User: The target is a transcription initiation factor IIB family protein from Halobacteriales: MRNAYSVLNRELGLPVPPQQPVAFVPKLASEVDTSAETRHEASQIAERAAETGRSSGRNPAGVAAACLEIAATDTEDEITQEELAAAADVCSATVRSNRDTLKKQLRR

The starting antibody Fv, numbered sequentially along each chain, is: VH: EVQLLESGGGLVQPGGSLRLSCAVSGITFKKIQMNWVRQAPGKGLEWIGIIKRSGSTEYATWAKGRFTISRDNSKNTVYLQMNSLRAEDTAVYYCARLKRLYMIHSWLDLWGQGTLVTVSS VL: DIQMTQSPSSVSASVGDRVTITCQSSPSDIEIDVSWYQQKPGKAPKLLIYEDTKLQSGVPSRFSGSGSGTDFTLTISSLQPEDFATYYCGGGLDDSLPFTFGGGTKVEIK

A model of the two together, with the target as the first chain:
């Protein structure tokens, strides 16, 4: 369990806020030591994906990892899919699946 | 200032071989993905192929088997090896840097000046 | 592989004219985006437009791109003397697919 905020909110009767992929981008970017440019672009990708609603029902950390992979390619950072998968606590296949979905969404 | 400079062009006989160079300065070479594009006299642009950051390559169908793209990161240089040259390979050869967005959008934002290859007896 | 059909092959125009150049990709069930290039005689091509509509730094605002999917247009709103050149569209699907150019459109002085 990585979300103590959600546990505390349930214990206190507070609403649990939605876990959006964009919220995971800063943590993952820090863990794999991306450039500020990569982090910024990944956040924009995550926000755009949320606007379409197509990330709903997916592991938000895995979606954020895919956003960082796409952004790192654009900014030419040396970040591997394996590093991102490890940071997000998902397998590389999950990152790859989310990346391919995001690419389809972004082409529009 | 980022610069791409092709060299190695010249006159070669049919059936011969030639290696072109694309020297890169002003940026981190290791991250560059480089294309070769040619243009026969009076004709349009024809994409030949690309070498990616990883060193993997892709080619136009017509170029496969005769043309090989390679890179030497220690010399900041991309190469085009051309074999079994024919008269129709006479062209100006350009290197061009790939820019990319979202792993799906691609364009060639920076071009060298070109080097002329003439294949003639 | 995708193919890019560019039209017209040439345009004869005067300074101040609006010039429209089109590019169509095939097969029609595969959507791409294009970039547009200008080439003057004896010179290397120069990027004008990328991602269909985005203007490269230093390119005058009289150049614009439009379209999407498989049909794309480059427009020069008021032709200037330095715009007499050959124009190419180019595109690819992703990092695993070949890049392809249109056949070119030569813009000539009338």
């Amino acid at each position: 369990m990585r979300n103590a905020y959600s546990v505390l909110n349930r214990e206190l009767g507070l609403p649990v806020p939605p876990q959006q992929p964009v919220a995971f981008v800063p943590k993952l970017a820090s863990e794999v030591d991306t450039s500020a440019e990569t982090r910024h672009e990944a956040s924009q990708i995550a926000e755009r994906a949320a606007e379409t609603g197509r990330s709903s029902g997916r592991n938000p950390a895995g979606v954020a990892a895919a956003c960082l992979e796409i952004a790192a390619t654009d900014t030419e950072d040396e970040i591997t899919q394996e590093e991102l998968a490890a940071a997000a606590d998902v397998c590389s296949a999950t990152v790859r699946s989310n990346r391919d979905t995001l690419k389809k969404q972004l082409r529009r | 200032e980022v610069q791409l400079l092709e060299s190695g062009g010249g006159l070669v006989q049919p059936g011969g071989s030639l290696r072109l160079s694309c020297a890169v300065s002003g940026i981190t070479f290791k991250k560059i993905q480089m294309n070769w594009v040619r243009q026969a006299p009076g004709k349009g642009l024809e994409w030949i192929g690309i070498i990616k950051r990883s060193g993997s390559t892709e080619y136009a169908t017509w170029a496969k088997g005769r043309f090989t793209i390679s890179r030497d990161n220690s010399k900041n240089t991309v190469y085009l090896q051309m074999n079994s040259l024919r008269a129709e390979d006479t062209a100006v050869y350009y290197c061009a840097r790939l820019k990319r967005l979202y792993m799906i959008h691609s364009w060639l934002d920076l071009w060298g000046q070109g080097t002329l290859v003439t294949v003639s007896s | 592989d995708i193919q890019m059909t560019q039209s017209p092959s040439s345009v004869s125009a005067s300074v101040g004219d609006r010039v429209t150049i089109t590019c169509q990709s095939s097969p029609s069930d595969i959507e791409i985006d294009v970039s547009w290039y200008q080439q003057k005689p004896g010179k290397a091509p120069k990027l004008l437009i990328y991602e269909d509509t985005k203007l490269q730094s230093g390119v005058p605002s009289r150049f614009s791109g439009s379209g999407s999917g498989t049909d794309f247009t480059l427009t020069i709103s008021s032709l200037q003397p330095e715009d007499f050149a050959t124009y190419y569209c180019g595109g690819g699907l992703d990092d695993s697919l070949p890049f392809t150019f249109g056949g070119g459109t030569k813009v000539e002085i009338k």

Model: Every structure and outcome here is computed rather than measured, with effects judged by comparing predicted interfaces.

User: The first step changes heavy-chain Tyr102 to Leu and Met103 to Phe in CDR-H3, and light-chain Ile32 to Tyr in CDR-L1. What happens?

Model: Predicted affinity falls. Tyr102 originally lies against the target's Glu41, Ile45, Ile70 and Leu106, and Met103 against its Ile70, Thr73, Arg99 and Lys103, while light-chain Ile32 only grazes target Arg107. The variant cannot be placed reliably, so its contacts are unknown. The starting design remains the current lead.

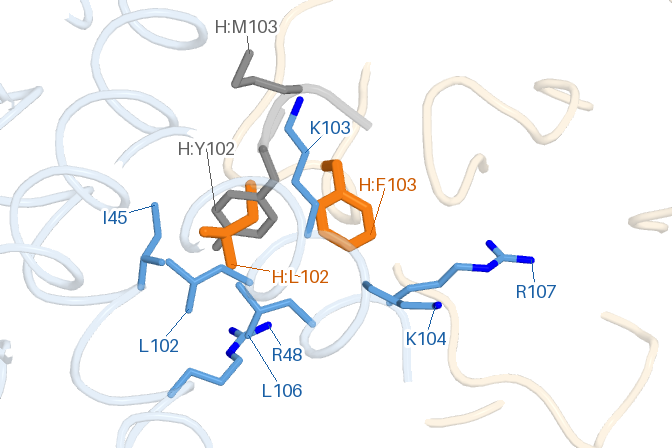
Heavy-chain Tyr102 to Leu and Met103 to Phe, with old side chains gray, new ones orange, and target residues including Ile45, Lys103 and Leu106 blue. Only one of the repeated predictions is pictured each time, with dashes for its possible hydrogen bonds; the text follows the consensus of the predictions, so the two can differ.

User: What about heavy-chain Met103 to Tyr alone?

Model: The modelled interaction gets weaker. Methionine is slim and flexible, suited to nestling among target Ile70, Thr73 and the long side chains of Arg99 and Lys103. A rigid ring probably fits less well, though the tyrosine's position is uncertain.

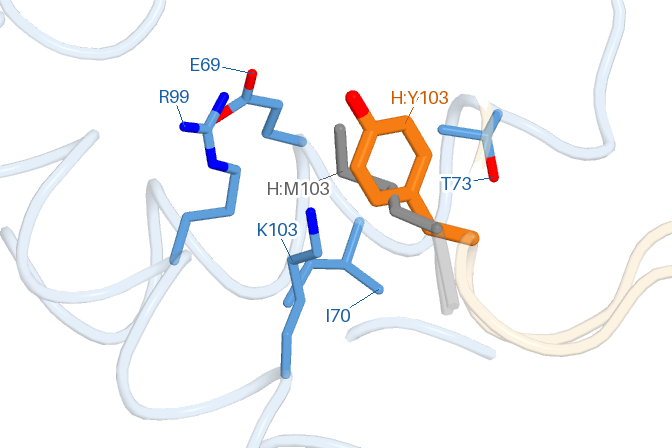
Heavy-chain Met103 to Tyr, with target Ile70, Thr73, Arg99 and Lys103.

User: And heavy-chain Tyr102 to Phe and Met103 to Phe, with light-chain Asp94 to Thr in CDR-L3?

Model: Predicted affinity falls here too. There is no dependable structure, but this step removes a hydroxyl, puts a ring at 103 and takes away a negative charge near target Lys103 and Arg107. The ring is a plausible cause, given the previous step, though any change could contribute.

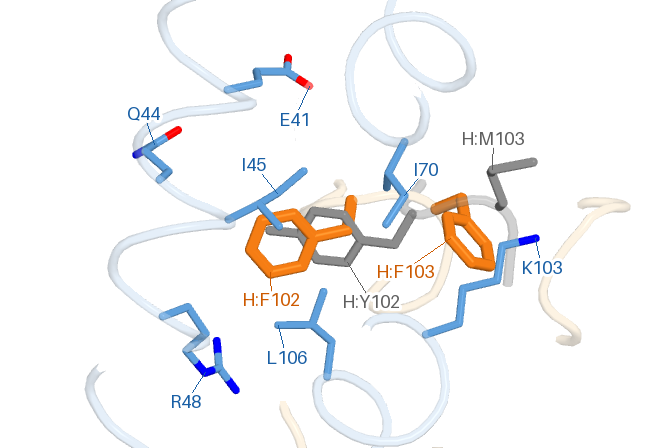
Heavy-chain Tyr102 to Phe and Met103 to Phe, near target Ile45, Ile70, Lys103 and Leu106.

User: How does heavy-chain Tyr102 to Met fare with light-chain Asp33 to Val in CDR-L1?

Model: The pair weakens the modelled interaction. It gives up the aromatic ring against the target's hydrophobic patch and Asp33's salt bridge to target Arg107. The new arrangement is unresolved, and the effects cannot be separated.

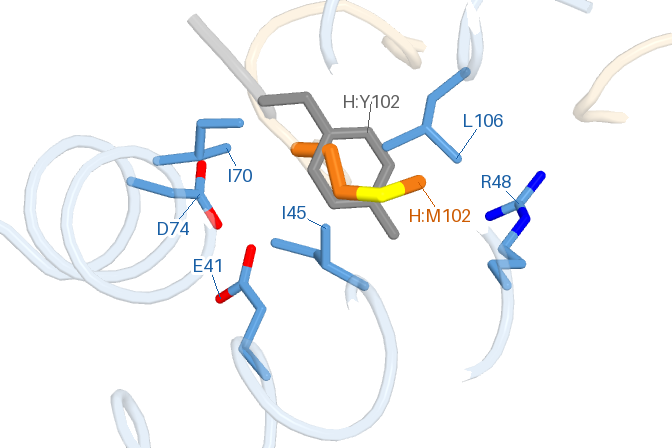
Heavy-chain Tyr102 to Met, with target Glu41, Ile45, Ile70 and Leu106.

User: Suppose the heavy chain takes Lys31 to Ala in CDR-H1, Arg53 to Leu in CDR-H2, and Tyr102 to Val?

Model: Predicted affinity falls sharply. In the current lead, Lys31 rests against target Glu76, and Arg53 skirts the acidic loop of Glu76, Asp77 and Glu78. Removing positive charges there while shrinking residue 102 may cost both attraction and packing, although no trustworthy structure confirms this.

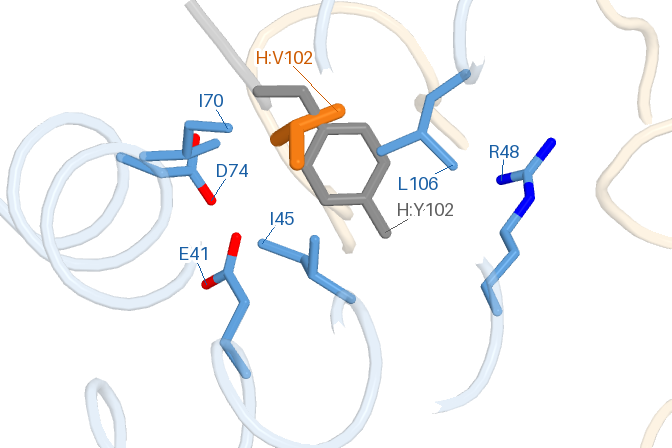
Heavy-chain Tyr102 to Val, beside target Ile45, Ile70 and Leu106.

User: What comes of heavy-chain Tyr102 to Phe with light-chain Asp33 to Pro?

Model: The modelled interaction gets weaker, so the starting design still stands. Phenylalanine keeps the ring but lacks the hydroxyl, while proline cannot form the salt bridge to target Arg107 and constrains the backbone. Either could matter, and the variant's placement is unclear.

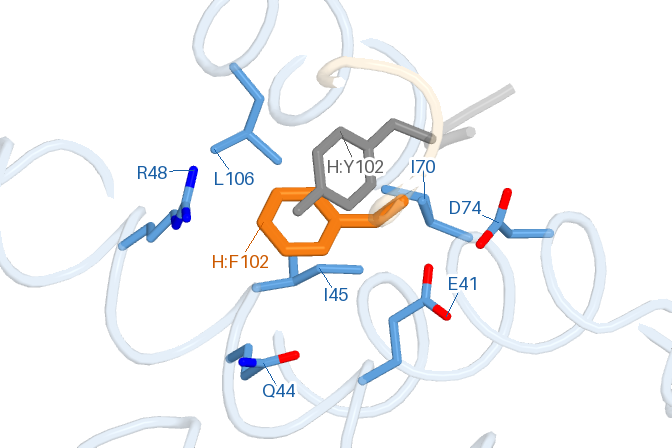
Heavy-chain Tyr102 to Phe, with target Ile45, Arg48, Ile70 and Leu106.

User: Next are heavy-chain Leu101 to Met and Ile104 to Val in CDR-H3, plus light-chain Ile32 to Met.

Model: Predicted affinity stays about level, and the changes are not kept. Valine preserves isoleucine's contacts with target Lys103, Leu106 and Arg107, suggesting a smaller branched side chain suffices. Both methionines remain peripheral. Heavy-chain His105 gains contact with target Leu106 and Arg107, without evident net benefit.

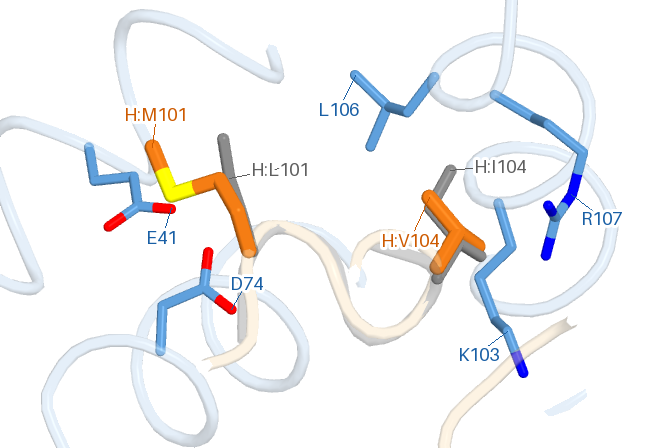
Heavy-chain Ile104 to Val and Leu101 to Met, with target Glu41, Asp74, Lys103, Leu106 and Arg107.

User: What does light-chain Asp33 to Ser do by itself?

Model: Predicted affinity rises, making this the current lead. The salt bridge to target Arg107 gives way to a glancing contact. Heavy-chain Met103 gains a backbone hydrogen bond to target Lys103, while Ile104 loses its own to Arg107 and Tyr102 loses contact with target Glu41. The small serine may let CDR-H3 settle differently, outweighing the lost charge pair.

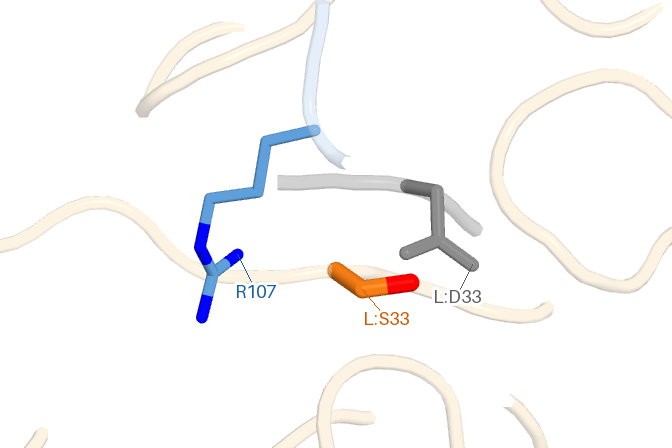
Light-chain Asp33 to Ser, beside target Arg107.

User: From there, what about heavy-chain Tyr102 to Trp, with light-chain Ile32 to Thr and Asp95 to Gln?

Model: The modelled interaction is about as strong, so the current lead stays. Tryptophan keeps target Ile45, Leu106 and the backbone hydrogen bond to Asp74, exchanging Ile70 for Arg48. Another large aromatic thus seems tolerated. Both light-chain positions remain marginal, with 95 shifting from target Thr73 toward Lys103.

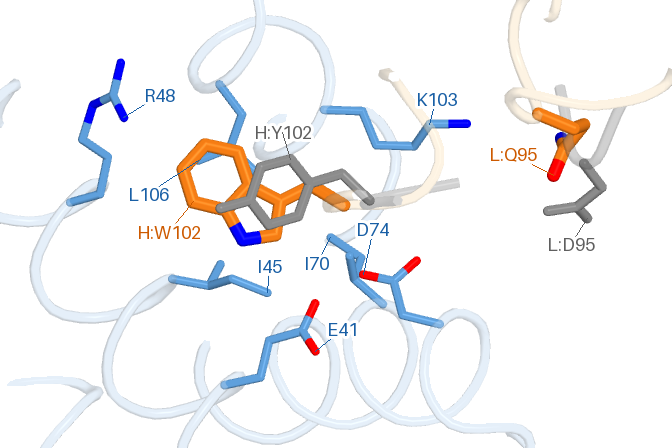
Heavy-chain Tyr102 to Trp and light-chain Asp95 to Gln, with target Ile45, Arg48, Lys103 and Leu106.

User: And heavy-chain Leu101 to Gln?

Model: Predicted affinity falls. Leucine and glutamine both merely brush target Glu41 and Asp74, so the contacts do not explain the loss.

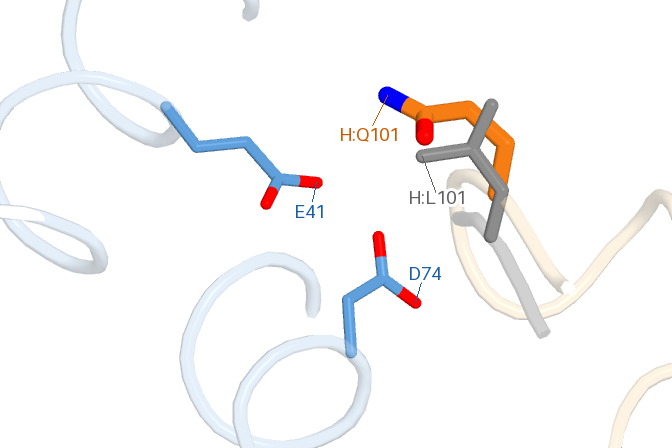
Heavy-chain Leu101 to Gln, near target Glu41 and Asp74.

User: How about heavy-chain Ile104 to Tyr?

Model: The modelled interaction gets much weaker. Isoleucine fits against target Lys103, Leu106 and Arg107, whereas tyrosine retains only Arg107. Neighbouring heavy-chain Met103 loses its contact with target Arg99 and its backbone hydrogen bond to Lys103, and light-chain Asp94 loses a salt bridge to that lysine. The ring seems too bulky, disturbing the residues around it.

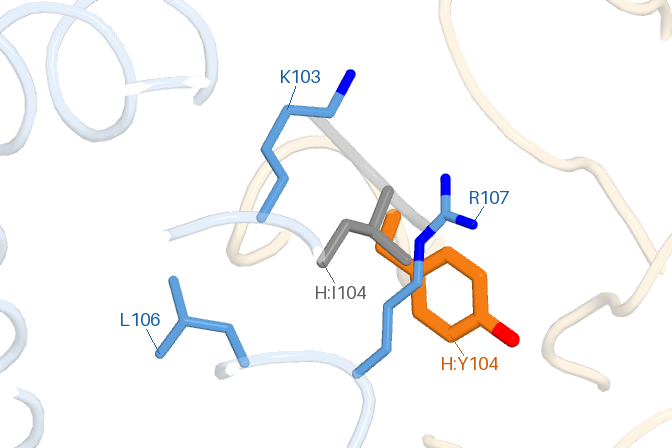
Heavy-chain Ile104 to Tyr, with target Lys103, Leu106 and Arg107.

User: What follows from heavy-chain Ile32 to Arg in CDR-H1, with Leu101 to Arg and His105 to Phe in CDR-H3?

Model: The modelled interaction gets stronger, and all three changes enter the current lead. Where Ile32 has no stable contact, Arg32 makes a salt bridge and a backbone hydrogen bond with target Glu76. Heavy-chain Arg53 also gains a salt bridge to target Glu78. Arg101 only skims target Asp74, and residue 105 stays unengaged. Positive charge facing the acidic loop is a likely explanation, though no change is isolated.

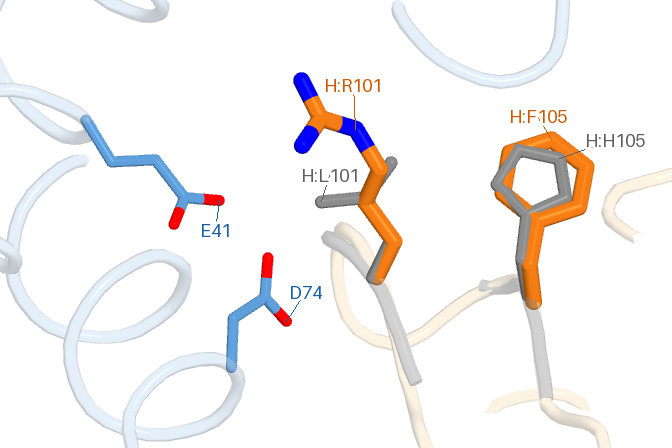
Heavy-chain Leu101 to Arg and His105 to Phe, with target Glu41 and Asp74.

User: Then heavy-chain Arg100 to His in CDR-H3, with light-chain Asp95 to Lys in CDR-L3?

Model: Predicted affinity hardly moves, and neither is kept. His100 sits more closely against target Thr73 than arginine does, but Lys95 brings positive charge near target Arg99. Heavy-chain contacts with the acidic loop also reshuffle, with Arg53 trading its salt bridge to target Glu78 for a backbone hydrogen bond. Gains and losses may cancel.

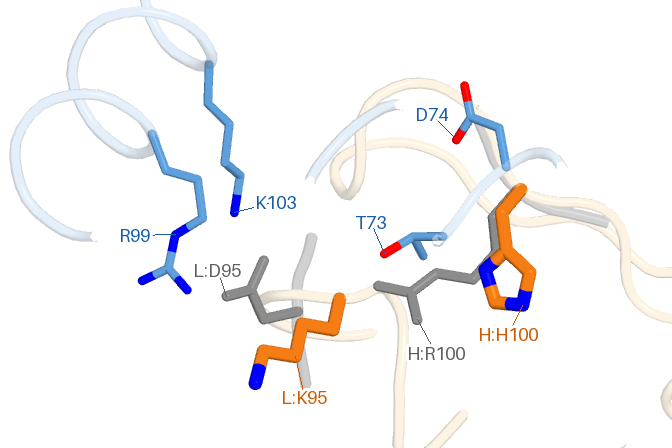
Heavy-chain Arg100 to His and light-chain Asp95 to Lys, with target Thr73, Asp74, Arg99 and Lys103.

User: And heavy-chain Arg100 to Lys instead?

Model: The modelled interaction is essentially unchanged, so arginine stays. Lysine keeps the charge and the faint contact with target Thr73 and Asp74. Heavy-chain Arg53 again loses its salt bridge to target Glu78, suggesting that particular pairing is dispensable.

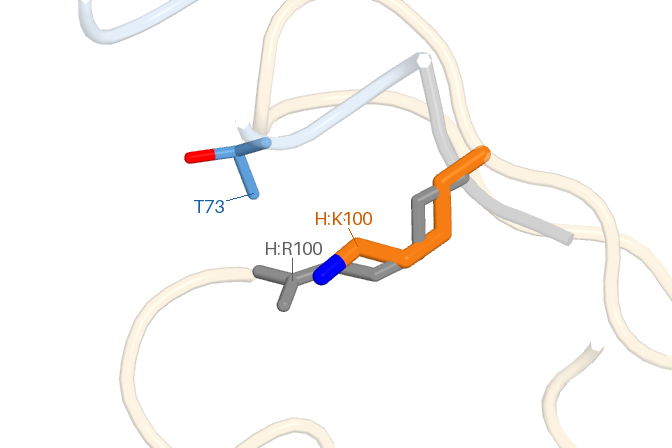
Heavy-chain Arg100 to Lys, beside target Thr73.

User: What about heavy-chain Gln33 to Ala in CDR-H1, with light-chain Leu93 to Glu in CDR-L3?

Model: Predicted affinity rises, and both join the current lead. Gln33 only grazes target Glu76, whereas Ala33 makes a backbone hydrogen bond to it. Heavy-chain Arg32 gains a salt bridge to target Glu37, and Arg53 switches from target Glu78 to Asp77 while adding a backbone hydrogen bond to Glu76. Heavy-chain Tyr102 loses contact with target Ile70. Alanine may give the acidic loop room to settle, but Glu93 could contribute indirectly, although, like the leucine, it has no lasting target contact.

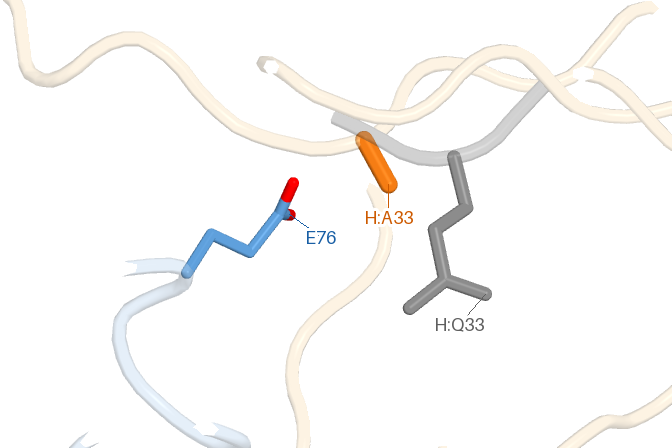
Heavy-chain Gln33 to Ala, beside target Glu76.

User: How does heavy-chain Lys30 to Ser in CDR-H1 compare?

Model: Predicted affinity holds steady, and lysine is retained. Serine gives up a salt bridge to target Glu37 without replacing it. That may cost little because heavy-chain Arg32 also pairs with Glu37.

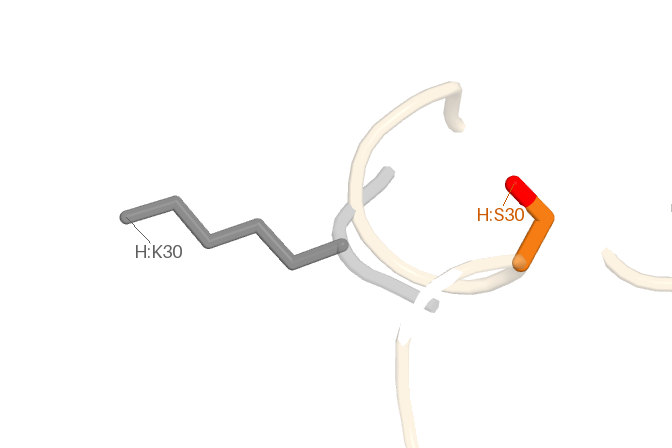
Heavy-chain Lys30 to Ser, with the old binder overlaid on the new pose and no target residue close enough to draw.

User: And heavy-chain Lys30 to Ser and Ala33 to Gln, with light-chain Ile32 to Val?

Model: Together they weaken the modelled interaction. The bridge from Lys30 to target Glu37 disappears again, and light-chain residue 32 still just reaches target Arg107. Gln33 actually adds contact with target Glu76, and heavy-chain Tyr102 regains target Ile70, so the contacts offer no clear explanation. Since Ser30 alone is neutral, the returning glutamine is a reasonable suspect, but it is not isolated.

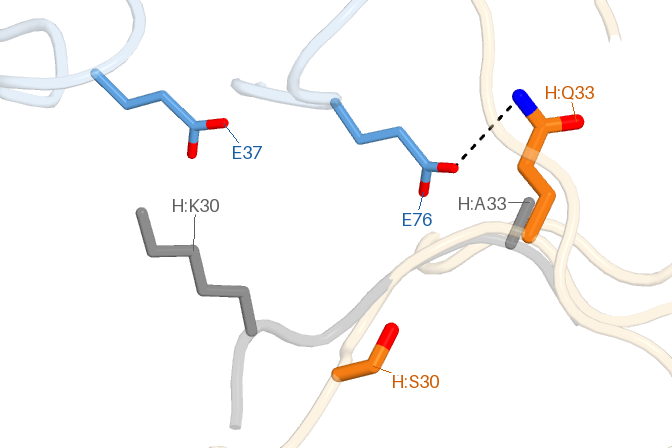
Heavy-chain Ala33 to Gln and Lys30 to Ser, with target Glu37 and Glu76.

User: What does light-chain Ile30 to Val in CDR-L1 do?

Model: It leaves predicted affinity about the same. Neither side chain consistently meets the target, so trimming a carbon plausibly matters little. The current lead is unchanged.

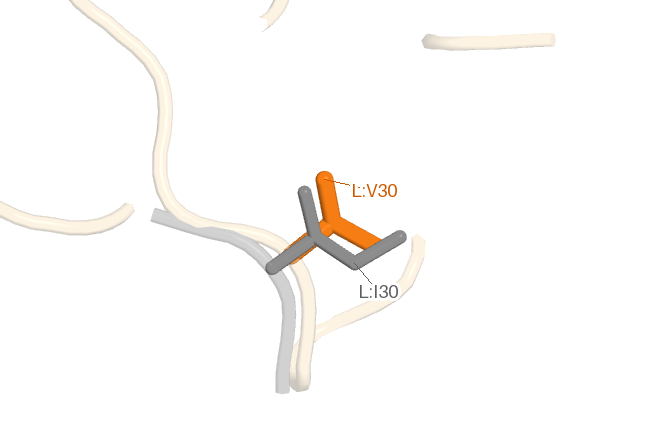
Light-chain Ile30 to Val, with no target residue near enough to show.

User: Which design comes out best overall?

Model: The best carries heavy-chain Ile32 to Arg, Gln33 to Ala, Leu101 to Arg and His105 to Phe, with light-chain Asp33 to Ser and Leu93 to Glu. Its predicted affinity is far above the start's, and its interface is confidently modelled.

Its sequence is: VH: EVQLLESGGGLVQPGGSLRLSCAVSGITFKKRAMNWVRQAPGKGLEWIGIIKRSGSTEYATWAKGRFTISRDNSKNTVYLQMNSLRAEDTAVYYCARLKRRYMIFSWLDLWGQGTLVTVSS VL: DIQMTQSPSSVSASVGDRVTITCQSSPSDIEISVSWYQQKPGKAPKLLIYEDTKLQSGVPSRFSGSGSGTDFTLTISSLQPEDFATYYCGGGEDDSLPFTFGGGTKVEIK

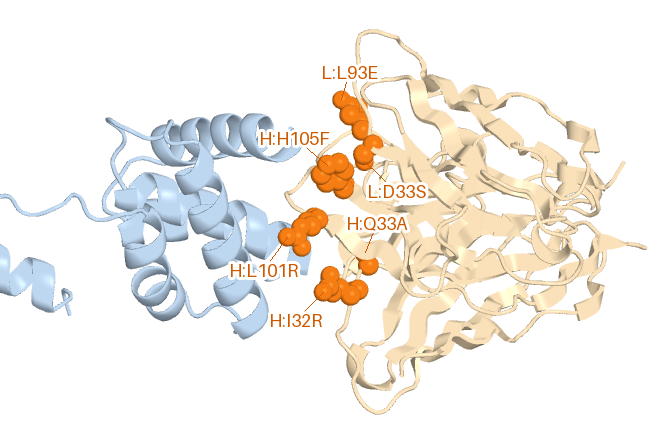
The whole final complex, with the target pale blue, the binder pale orange and side chains that differ from the start as orange spheres.

User: So what does this target want from a binder?

Model: The predictions favor a hydrophobic CDR-H3 against the target's helices. Heavy-chain 102 suits a large aromatic: tyrosine lies against target Ile45 and Leu106 and hydrogen-bonds to Arg48, and tryptophan appears tolerated. Heavy-chain 103 suits flexible methionine among target Ile70, Thr73, Arg99 and Lys103. Both positions make backbone hydrogen bonds to target Asp74. Heavy-chain 104 suits a compact branched residue, isoleucine or apparently valine, against target Lys103, Leu106 and Arg107.

Around this core, the predictions favor complementary charges. Heavy-chain Lys30 and Arg32 pair with target Glu37, though the lysine is dispensable, and heavy-chain Arg53 pairs with target Asp77. Light-chain Asp94 and Asp95 meet target Lys103, with Asp94 also reaching Arg107. Small residues are favored at position 33 of both chains: serine in the light chain and, less certainly, alanine in the heavy chain beside target Glu76.

In the heavy chain, the predictions argue against aromatic rings at 103 or 104 and glutamine at 101. On the weaker evidence of combined changes, they also disfavor non-aromatic residues at 102 and removing the positive charges that face the target's acidic loop.